The target was a TonB-dependent receptor from Lutibacter, possibly a single domain of it.

Target sequence: MKLKLLFFLTIITLSANSQNFKVGSFFTETIKNGIVQGIVLDGELEKTPLVFAKITVKELAKSINTNTEGAYKLKLKPGTYTLLFDFIGYDTKKVVNVVVKNNTKTNLNQTLKASTINGNFSITSLN

Starting binder sequence: SYDDESIETLVKKLKEKVEEAEDGKEYDNKYMREINKALIKIVHKYKKSKDKDKDKEEIIDLLKEIKKKMDDGPEEFFEFIEKLIEFLQ

Backbone model:
């Protein structure tokens, strides 16, 4: 009886230590940003990288620009995002349901289509 | 090949293209794309330039001229021009 009780208490203690270990494991596995990266290209024949194209993270109301190679890198908390890709004279590309997971990298290249709408701008100072 | 055009030649061509739009006083998306694509070509040639100090001065002069001549253009275009100037400095 006393030996069985001692063994039972040891098992309970081990189970409690196992829960503490699981809590510690959950804490160590929490919260790393994911990365969304890629190149933004002109949809015309040349597939030229678009320099300083604008990428907006709609949910954050924040934006970045591509570099001189047309490349971008976003560090985002885990979540689901909508990205808007803009360059003047091109149609906006909206990419919905971009899922970012803990400590992951997502490659997301975009090709922007030249806008067919003429007369979007008036410039009175061309002289 | 076309990639052998000097920065000086591309700058001259782009200045002429900007001057051509004066009479219309309106820009369309095609014109803006052509300006931006020419500027992108110039940037890529600048990165490979053997005389960056000289080429930088020519490109900055071009960018200031564009900014002056197109001073009521879209805000995104001016942001693009400012970022190009920052990149060169």
């Amino acid at each position: 009886m006393k030996l069985k009780l001692l063994f039972f208490l040891t098992i309970i203690t081990l189970s409690a230590n196992s829960q503490n270990f699981k809590v510690g494991s959950f804490f160590t596995e929490t919260i790393k940003n994911g990365i969304v990266q890629g190149i933004v290209l002109d949809g015309e024949l040349e597939k030229t990288p678009l320099v300083f194209a604008k990428i907006t993270v709609k949910e954050l109301a924040k934006s970045i620009n591509t570099n001189t190679e047309g490349a971008y890198k976003l560090k985002l908390k885990p979540g689901t995002y909508t990205l808007l890709f803009d360059f003047i004279g091109y149609d906006t590309k909206k990419v919905v349901n971009v899922v970012v997971k803990n400590n992951t990298k997502t490659n997301l290249n975009q090709t922007l289509k030249a806008s067919t709408i003429n007369g979007n701008f008036s410039i009175t100072s061309l002289n | 090949s076309y990639d052998d055009e000097s920065i000086e030649t591309l700058v001259k061509k782009l200045k002429e293209k900007v001057e051509e739009a004066e009479d219309g006083k309106e820009y369309d998306n095609k014109y803006m794309r052509e300006i931006n694509k020419a500027l992108i070509k110039i940037v890529h040639k600048y990165k490979k330039s053997k005389d960056k100090d000289k080429d930088k001065e020519e490109i900055i002069d071009l960018l200031k001229e564009i900014k002056k001549k197109m001073d009521d253009g879209p805000e995104e275009f001016f942001e693009f021009i400012e970022k190009l100037i920052e990149f060169l400095q």

All structures and outcomes here were computed predictions, not laboratory measurements.

Round 1 introduced M70W and F87V into the starting binder, and predicted affinity decreased sharply. Position 70 made no lasting target contact with either side chain. V87, in helix 4, still touched target F52 and T68, but the binding pose shifted. Valine may have covered this patch less well than an aromatic ring, although the buried or exposed bulk of W70 could also have mattered.

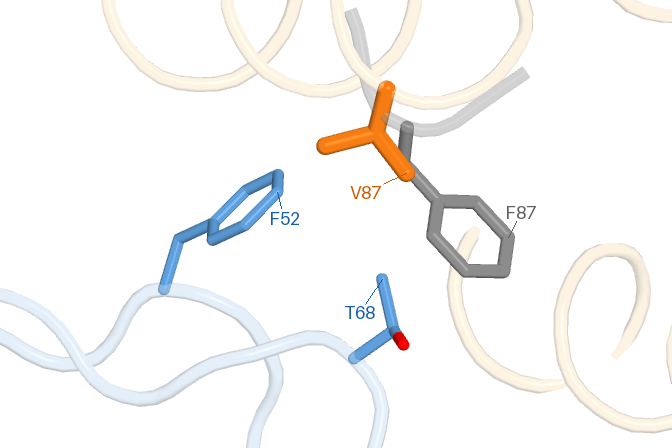
F87V near target F52 and T68, with the old binder laid onto the new pose (old side chain gray, new orange, target residues blue). Here and below, any dashes link polar atoms that lie close in one sampled model; only those that persist from model to model count as bonds in the text.

Round 2 combined H44L and K83L, leaving predicted affinity about unchanged. In helix 2, L44 lost histidine's hydrogen bond to the backbone of target T68. L83 kept lysine's packing against target F52 and N65 without its hydrogen bond to N65, and binder E79 gained a salt bridge to target K54. Neither lost bond appeared essential, but the starting design remained the running best.

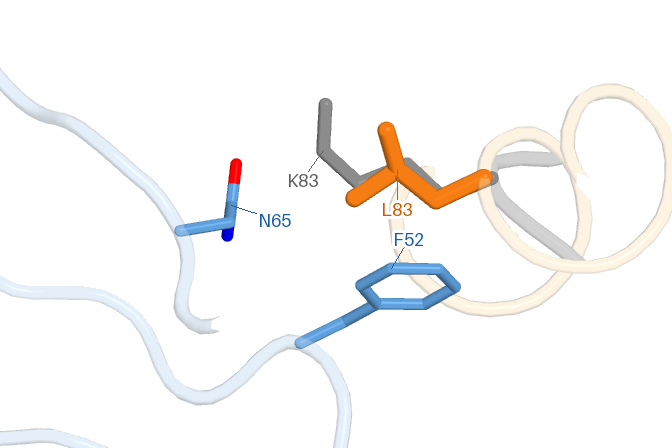
K83L beside target F52 and N65.

In round 3, K25Q with I40Y gave a large predicted loss. Loop residue K25 had no stable target contact, whereas I40, in helix 2, had rested against target L50, V51 and F87. The variant could not be placed reliably, so its contacts were unknown. A bulky, hydroxyl-bearing ring may have fitted that hydrophobic patch poorly.

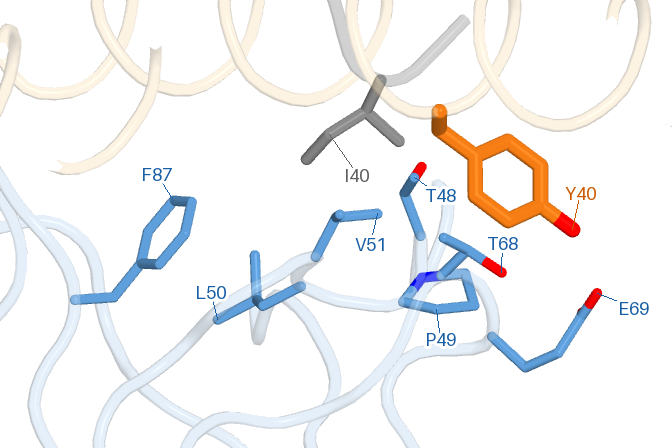
I40Y with target residues including L50, V51 and F87.

The round 4 variant, K69R with F80L, was predicted to bind more weakly. R69 only grazed target I123. In helix 4, F80 had contacted target V51, F52 and F87, and leucine no longer reached V51. Binder K37 also lost its salt bridge to target D42, suggesting a disturbance beyond the substituted positions.

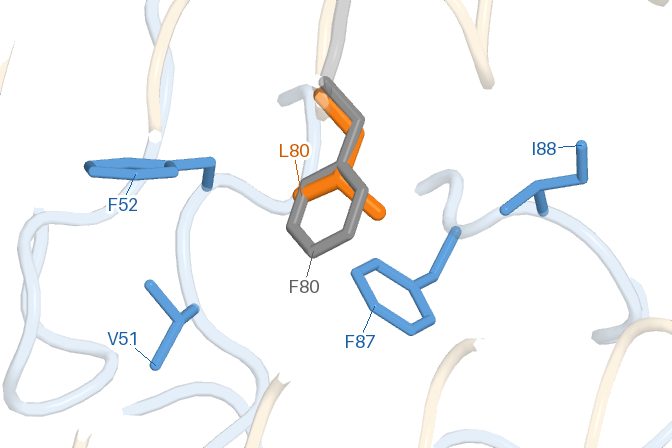
F80L among target V51, F52, F87 and I88.

Round 5 paired D72E with F80V and was computed to be unfavorable. Loop residue E72 gained contact with target T124, but V80 retained only target F52. As with leucine, a smaller aliphatic side chain seemed to leave part of the hydrophobic surface uncovered.

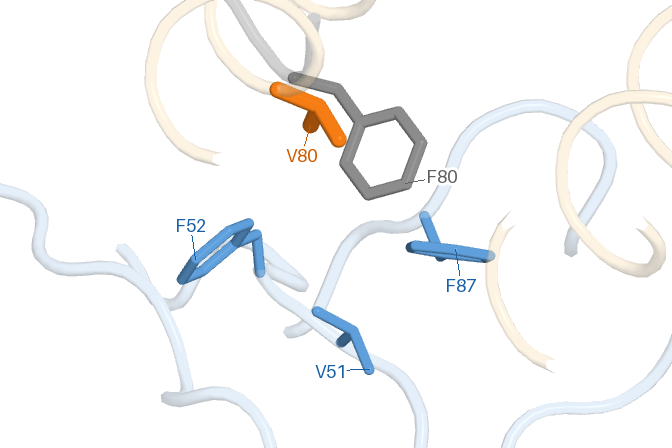
F80V near target V51, F52 and F87.

R33T and K69N, in round 6, decreased predicted affinity. R33, in helix 2, had hydrogen-bonded to the backbones of target G89 and S115 while lying against G89, Y90 and A114. Threonine kept only the G89 bond, probably for lack of reach. Position 69 had no persistent contact before or after.

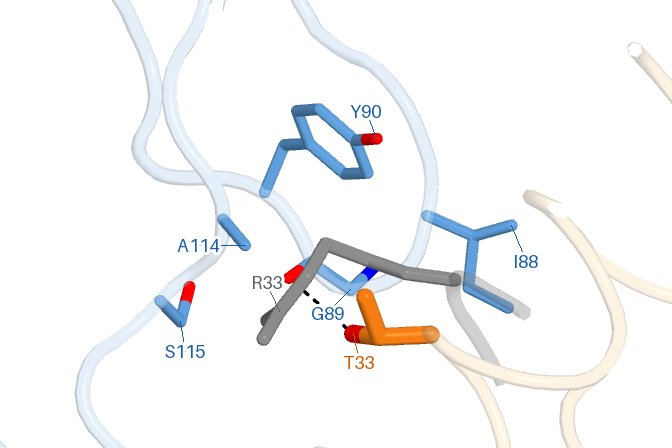
R33T near target G89, Y90, A114 and S115.

Round 7 brought K83L together with F87W, for a predicted gain. L83 again lay against target F52 and N65 without lysine's hydrogen bond, and binder E79 again paired with target K54. W87 kept phenylalanine's partners, target F52 and T68. Its larger ring may have covered them more fully, though the substitutions were not separated. This variant became the running best.

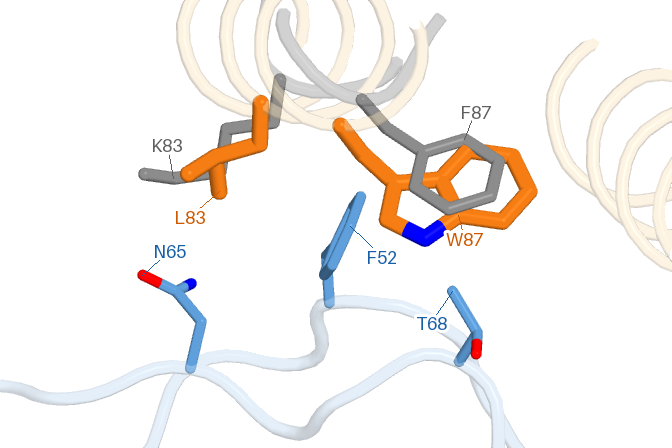
K83L and F87W beside target F52, N65 and T68.

With D28L and P74M, the round 8 variant was predicted to bind far more weakly than the running best. In the binder's loops, D28 had brushed target G119 and P74 had contacted target I88. No dependable pose emerged. Losing proline's rigidity or exposing a leucine could have been responsible, but there were no new contacts to judge from.

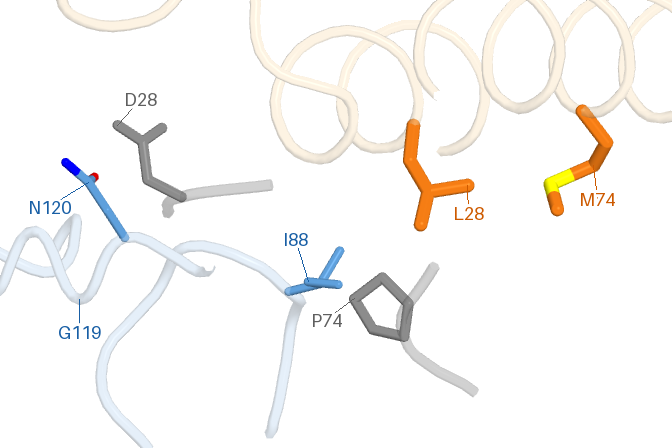
D28L and P74M near target I88, G119 and N120, with the variant laid onto the earlier pose.

The round 9 substitutions, K47N and E79R, were expected to hurt. At position 47 in helix 2, asparagine preserved a hydrogen bond to target T68 but lost lysine's salt bridge to target E69. R79 gave up glutamate's salt bridge to target K54. Poorer charge complementarity was a plausible cause.

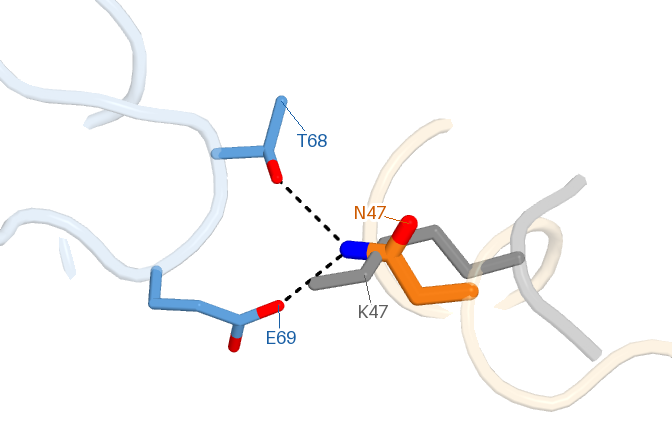
K47N beside target T68 and E69.

In round 10, R33K and F77Y lowered predicted affinity greatly. Y77 made fuller contact with target I88 than phenylalanine had. K33, however, lost arginine's bond to the target G89 backbone and only skimmed Y90 and A114, while binder M32, N36 and I40 also lost packing. Positive charge alone apparently did not replace arginine's flat, hydrogen-bonding guanidinium group.

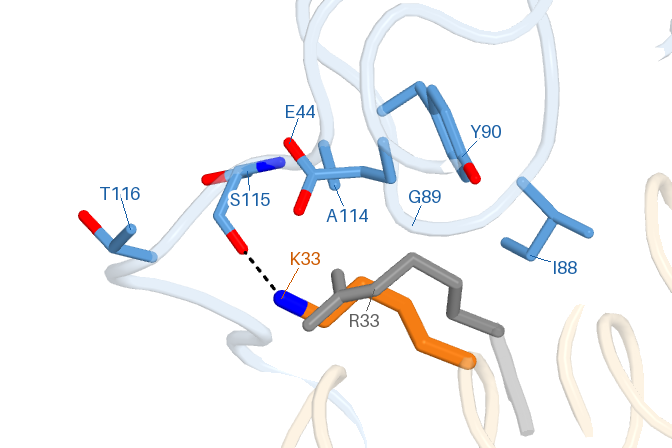
R33K with target residues including G89, Y90, A114 and S115.

Round 11 introduced H44N and F80W, and the variant was predicted to bind more tightly. Position 44 touched the target only lightly before and after. W80 maintained packing against target F52 and F87 and added a hydrogen bond to the V51 backbone, which its indole NH could donate and phenylalanine could not. That bond was a likely contributor, and both substitutions entered the running best.

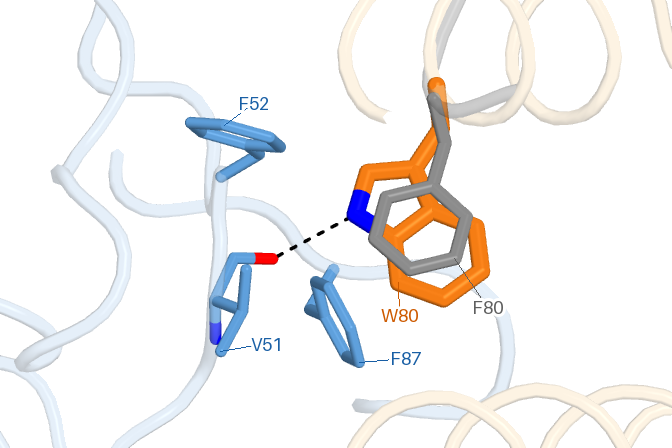
F80W among target V51, F52 and F87.

R33K with N36L, in round 12, produced a predicted loss. K33 retained only contact with target A114, without arginine's backbone hydrogen bonds. One turn along helix 2, L36 exchanged asparagine's packing against target F87 and its bond to the I88 backbone for packing against I88. The pose shifted, consistent with R33 serving as an anchor.

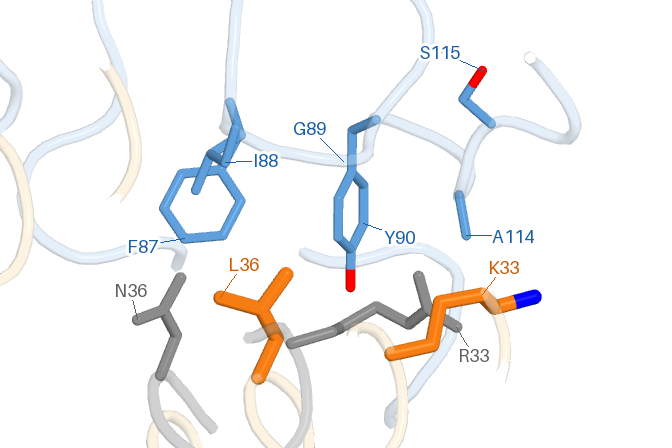
R33K and N36L near target F87, I88, G89, Y90, A114 and S115.

Round 13 changed helix 2 with N29S and M32Q, which was computed to be unfavorable. N29 had lain against target G89 and S115 and hydrogen-bonded to S115 and the I117 backbone. The shorter serine bonded only to the S115 backbone. Q32 still met target I88, but offered it a more polar surface than methionine. The pose moved, and either substitution could have contributed.

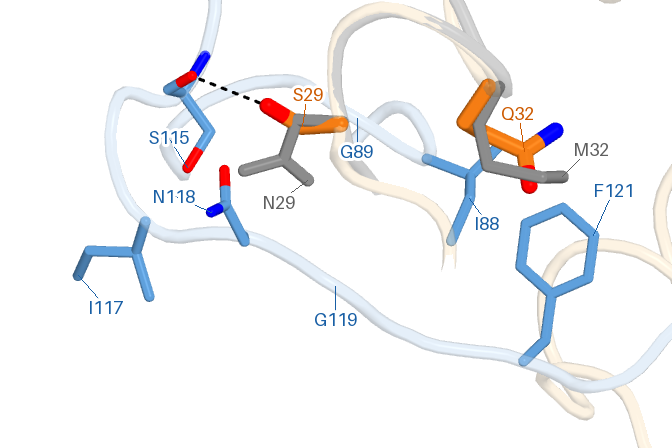
N29S and M32Q near target I88, G89, S115 and I117, with the old binder laid onto the new pose.

In round 14, N44S and L83F caused a steep decrease in predicted affinity. S44 lost asparagine's marginal contacts with target T48 and T68, while F83 touched target F52 and N65 just as leucine had. These small differences did not explain the size of the effect.

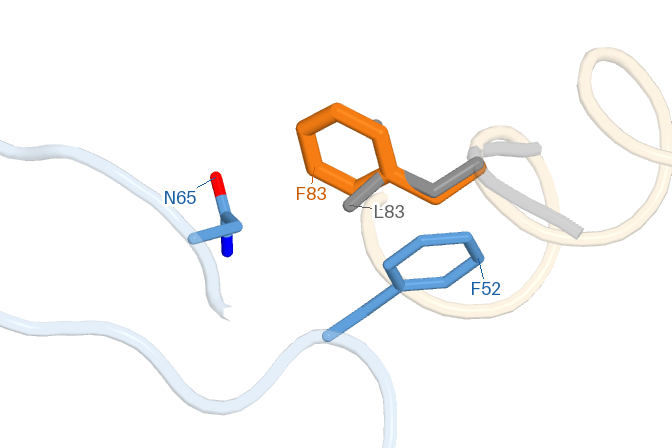
L83F beside target F52 and N65.

The round 15 pair, E76N and E79F in helix 4, was computed to be roughly neutral and was not carried forward. N76 touched target I88 more lightly than glutamate had, and position 79 traded a faint contact with target K54 for one with N65. Both positions seemed peripheral in this design.

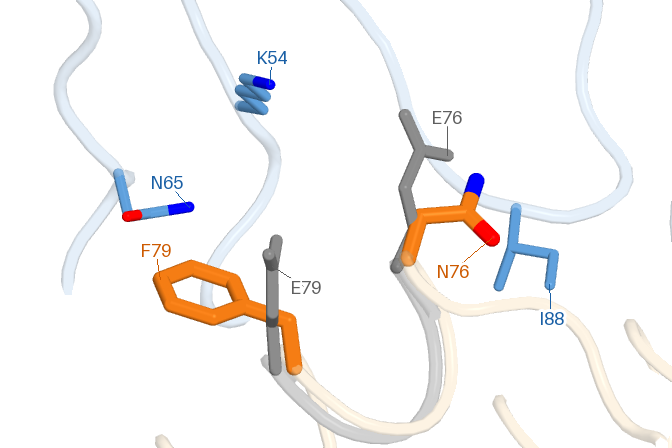
E76N and E79F near target K54, N65 and I88.

Round 16 combined M32R with L83F, giving a large predicted loss. R32 abandoned methionine's contact with target I88, and binder N29, R33 and K37 each lost a polar interaction. F83 again kept target F52 and N65. Its presence in both this variant and that of round 14 suggested that a rigid ring fitted poorly here, although it was never tested alone.

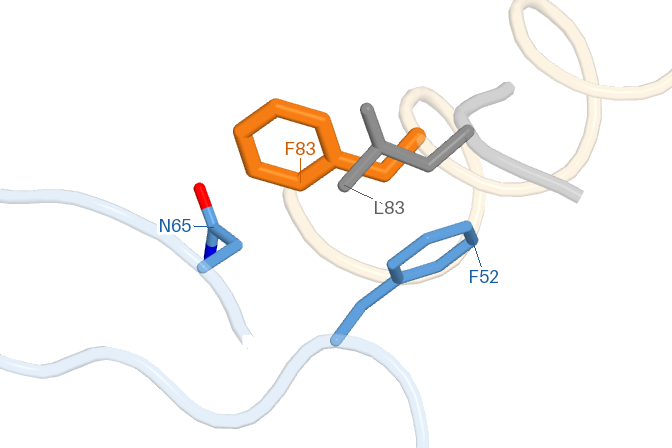
L83F with target F52 and N65.

In round 17, K37R and W80N left predicted affinity essentially level. In helix 2, K37 had formed a salt bridge with target D42. Arginine kept it, added another to E44, lay against L45 and hydrogen-bonded to Y90. N80 lost target F87 and the V51 backbone bond, but touched F52 and bonded to its backbone. Gains and losses may have canceled, and the running best stood.

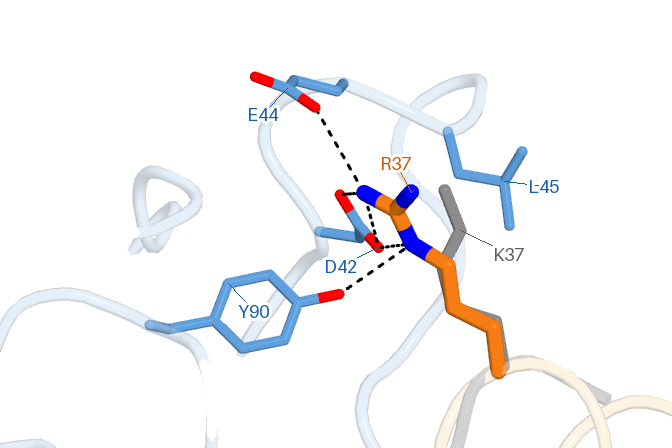
K37R among target D42, E44, L45 and Y90.

Round 18 paired N36A with K37R, and predicted affinity increased. R37 again engaged target D42, E44, L45 and Y90, this time with binder W80 intact. A36 stayed against target F87 but gave up the bond to the I88 backbone. Arginine's wider network probably helped, as may alanine's preference for helices. This variant became the running best.

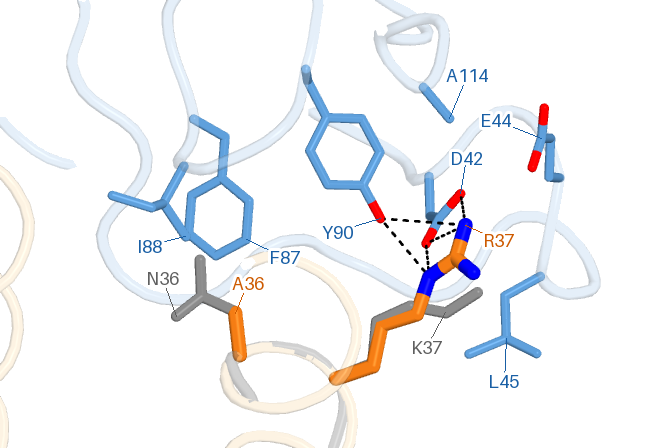
K37R and N36A with target residues including D42, E44, Y90 and F87.

R37D and P74V, in round 19, were expected to hurt. D37 lost all of arginine's interactions and placed a negative charge near target D42, where repulsion was likely. V74 preserved proline's contact with target F121, pointing to the charge reversal as the more probable cause.

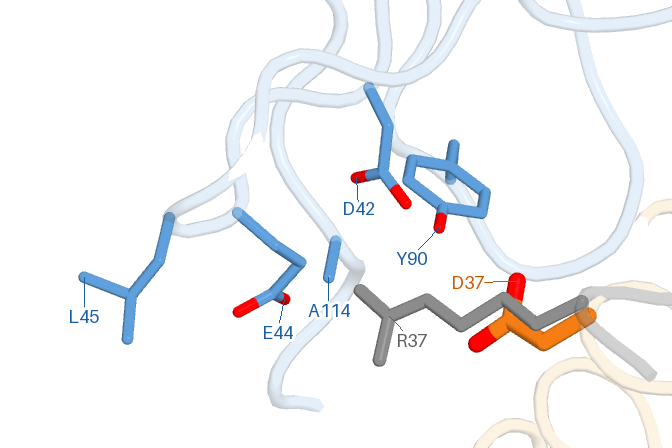
R37D near target D42, E44, L45, Y90 and A114.

The best design overall came from round 18 and carried N36A, K37R, H44N, F80W, K83L and F87W. It was predicted to bind far more tightly than the starting design, with a confidently modelled interface.

Final binder sequence: SYDDESIETLVKKLKEKVEEAEDGKEYDNKYMREIARALIKIVNKYKKSKDKDKDKEEIIDLLKEIKKKMDDGPEEFFEWIELLIEWLQ

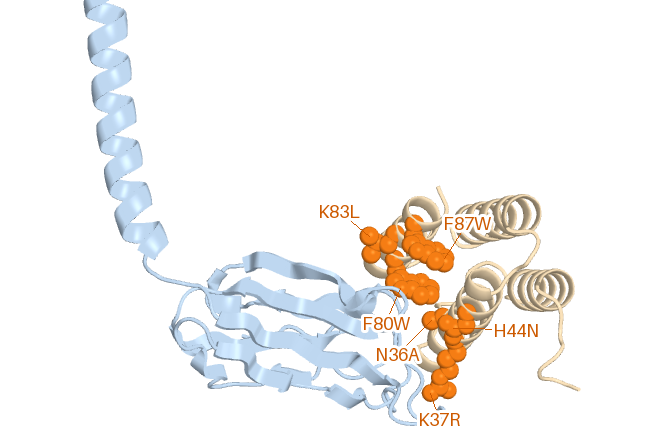
The final complex, with the target pale blue, the binder pale orange and side chains that differ from the start as orange spheres.

Because substitutions came in pairs, individual preferences remained inferences. The predictions favored hydrophobic cover of target L50, V51, F52 and F87 by binder helices 2 and 4. Isoleucine suited position 40, leucine 83 and tryptophan 80 and 87, with W80 also bonding to the target backbone. Along helix 2, they favored N29 and R33 for hydrogen bonds around target G89 and S115, M32 against target I88, and a compact residue at 36. Positive charge suited the acidic sites, with R37 facing target D42 and E44, and K47 facing target E69.

The predictions argued against lysine or threonine at binder position 33, polar or charged residues at 32, an acid at 37, tyrosine at 40, phenylalanine at 83, leucine or valine at 80 and valine at 87. Both replacements of P74 also occurred in variants with lower predicted affinity.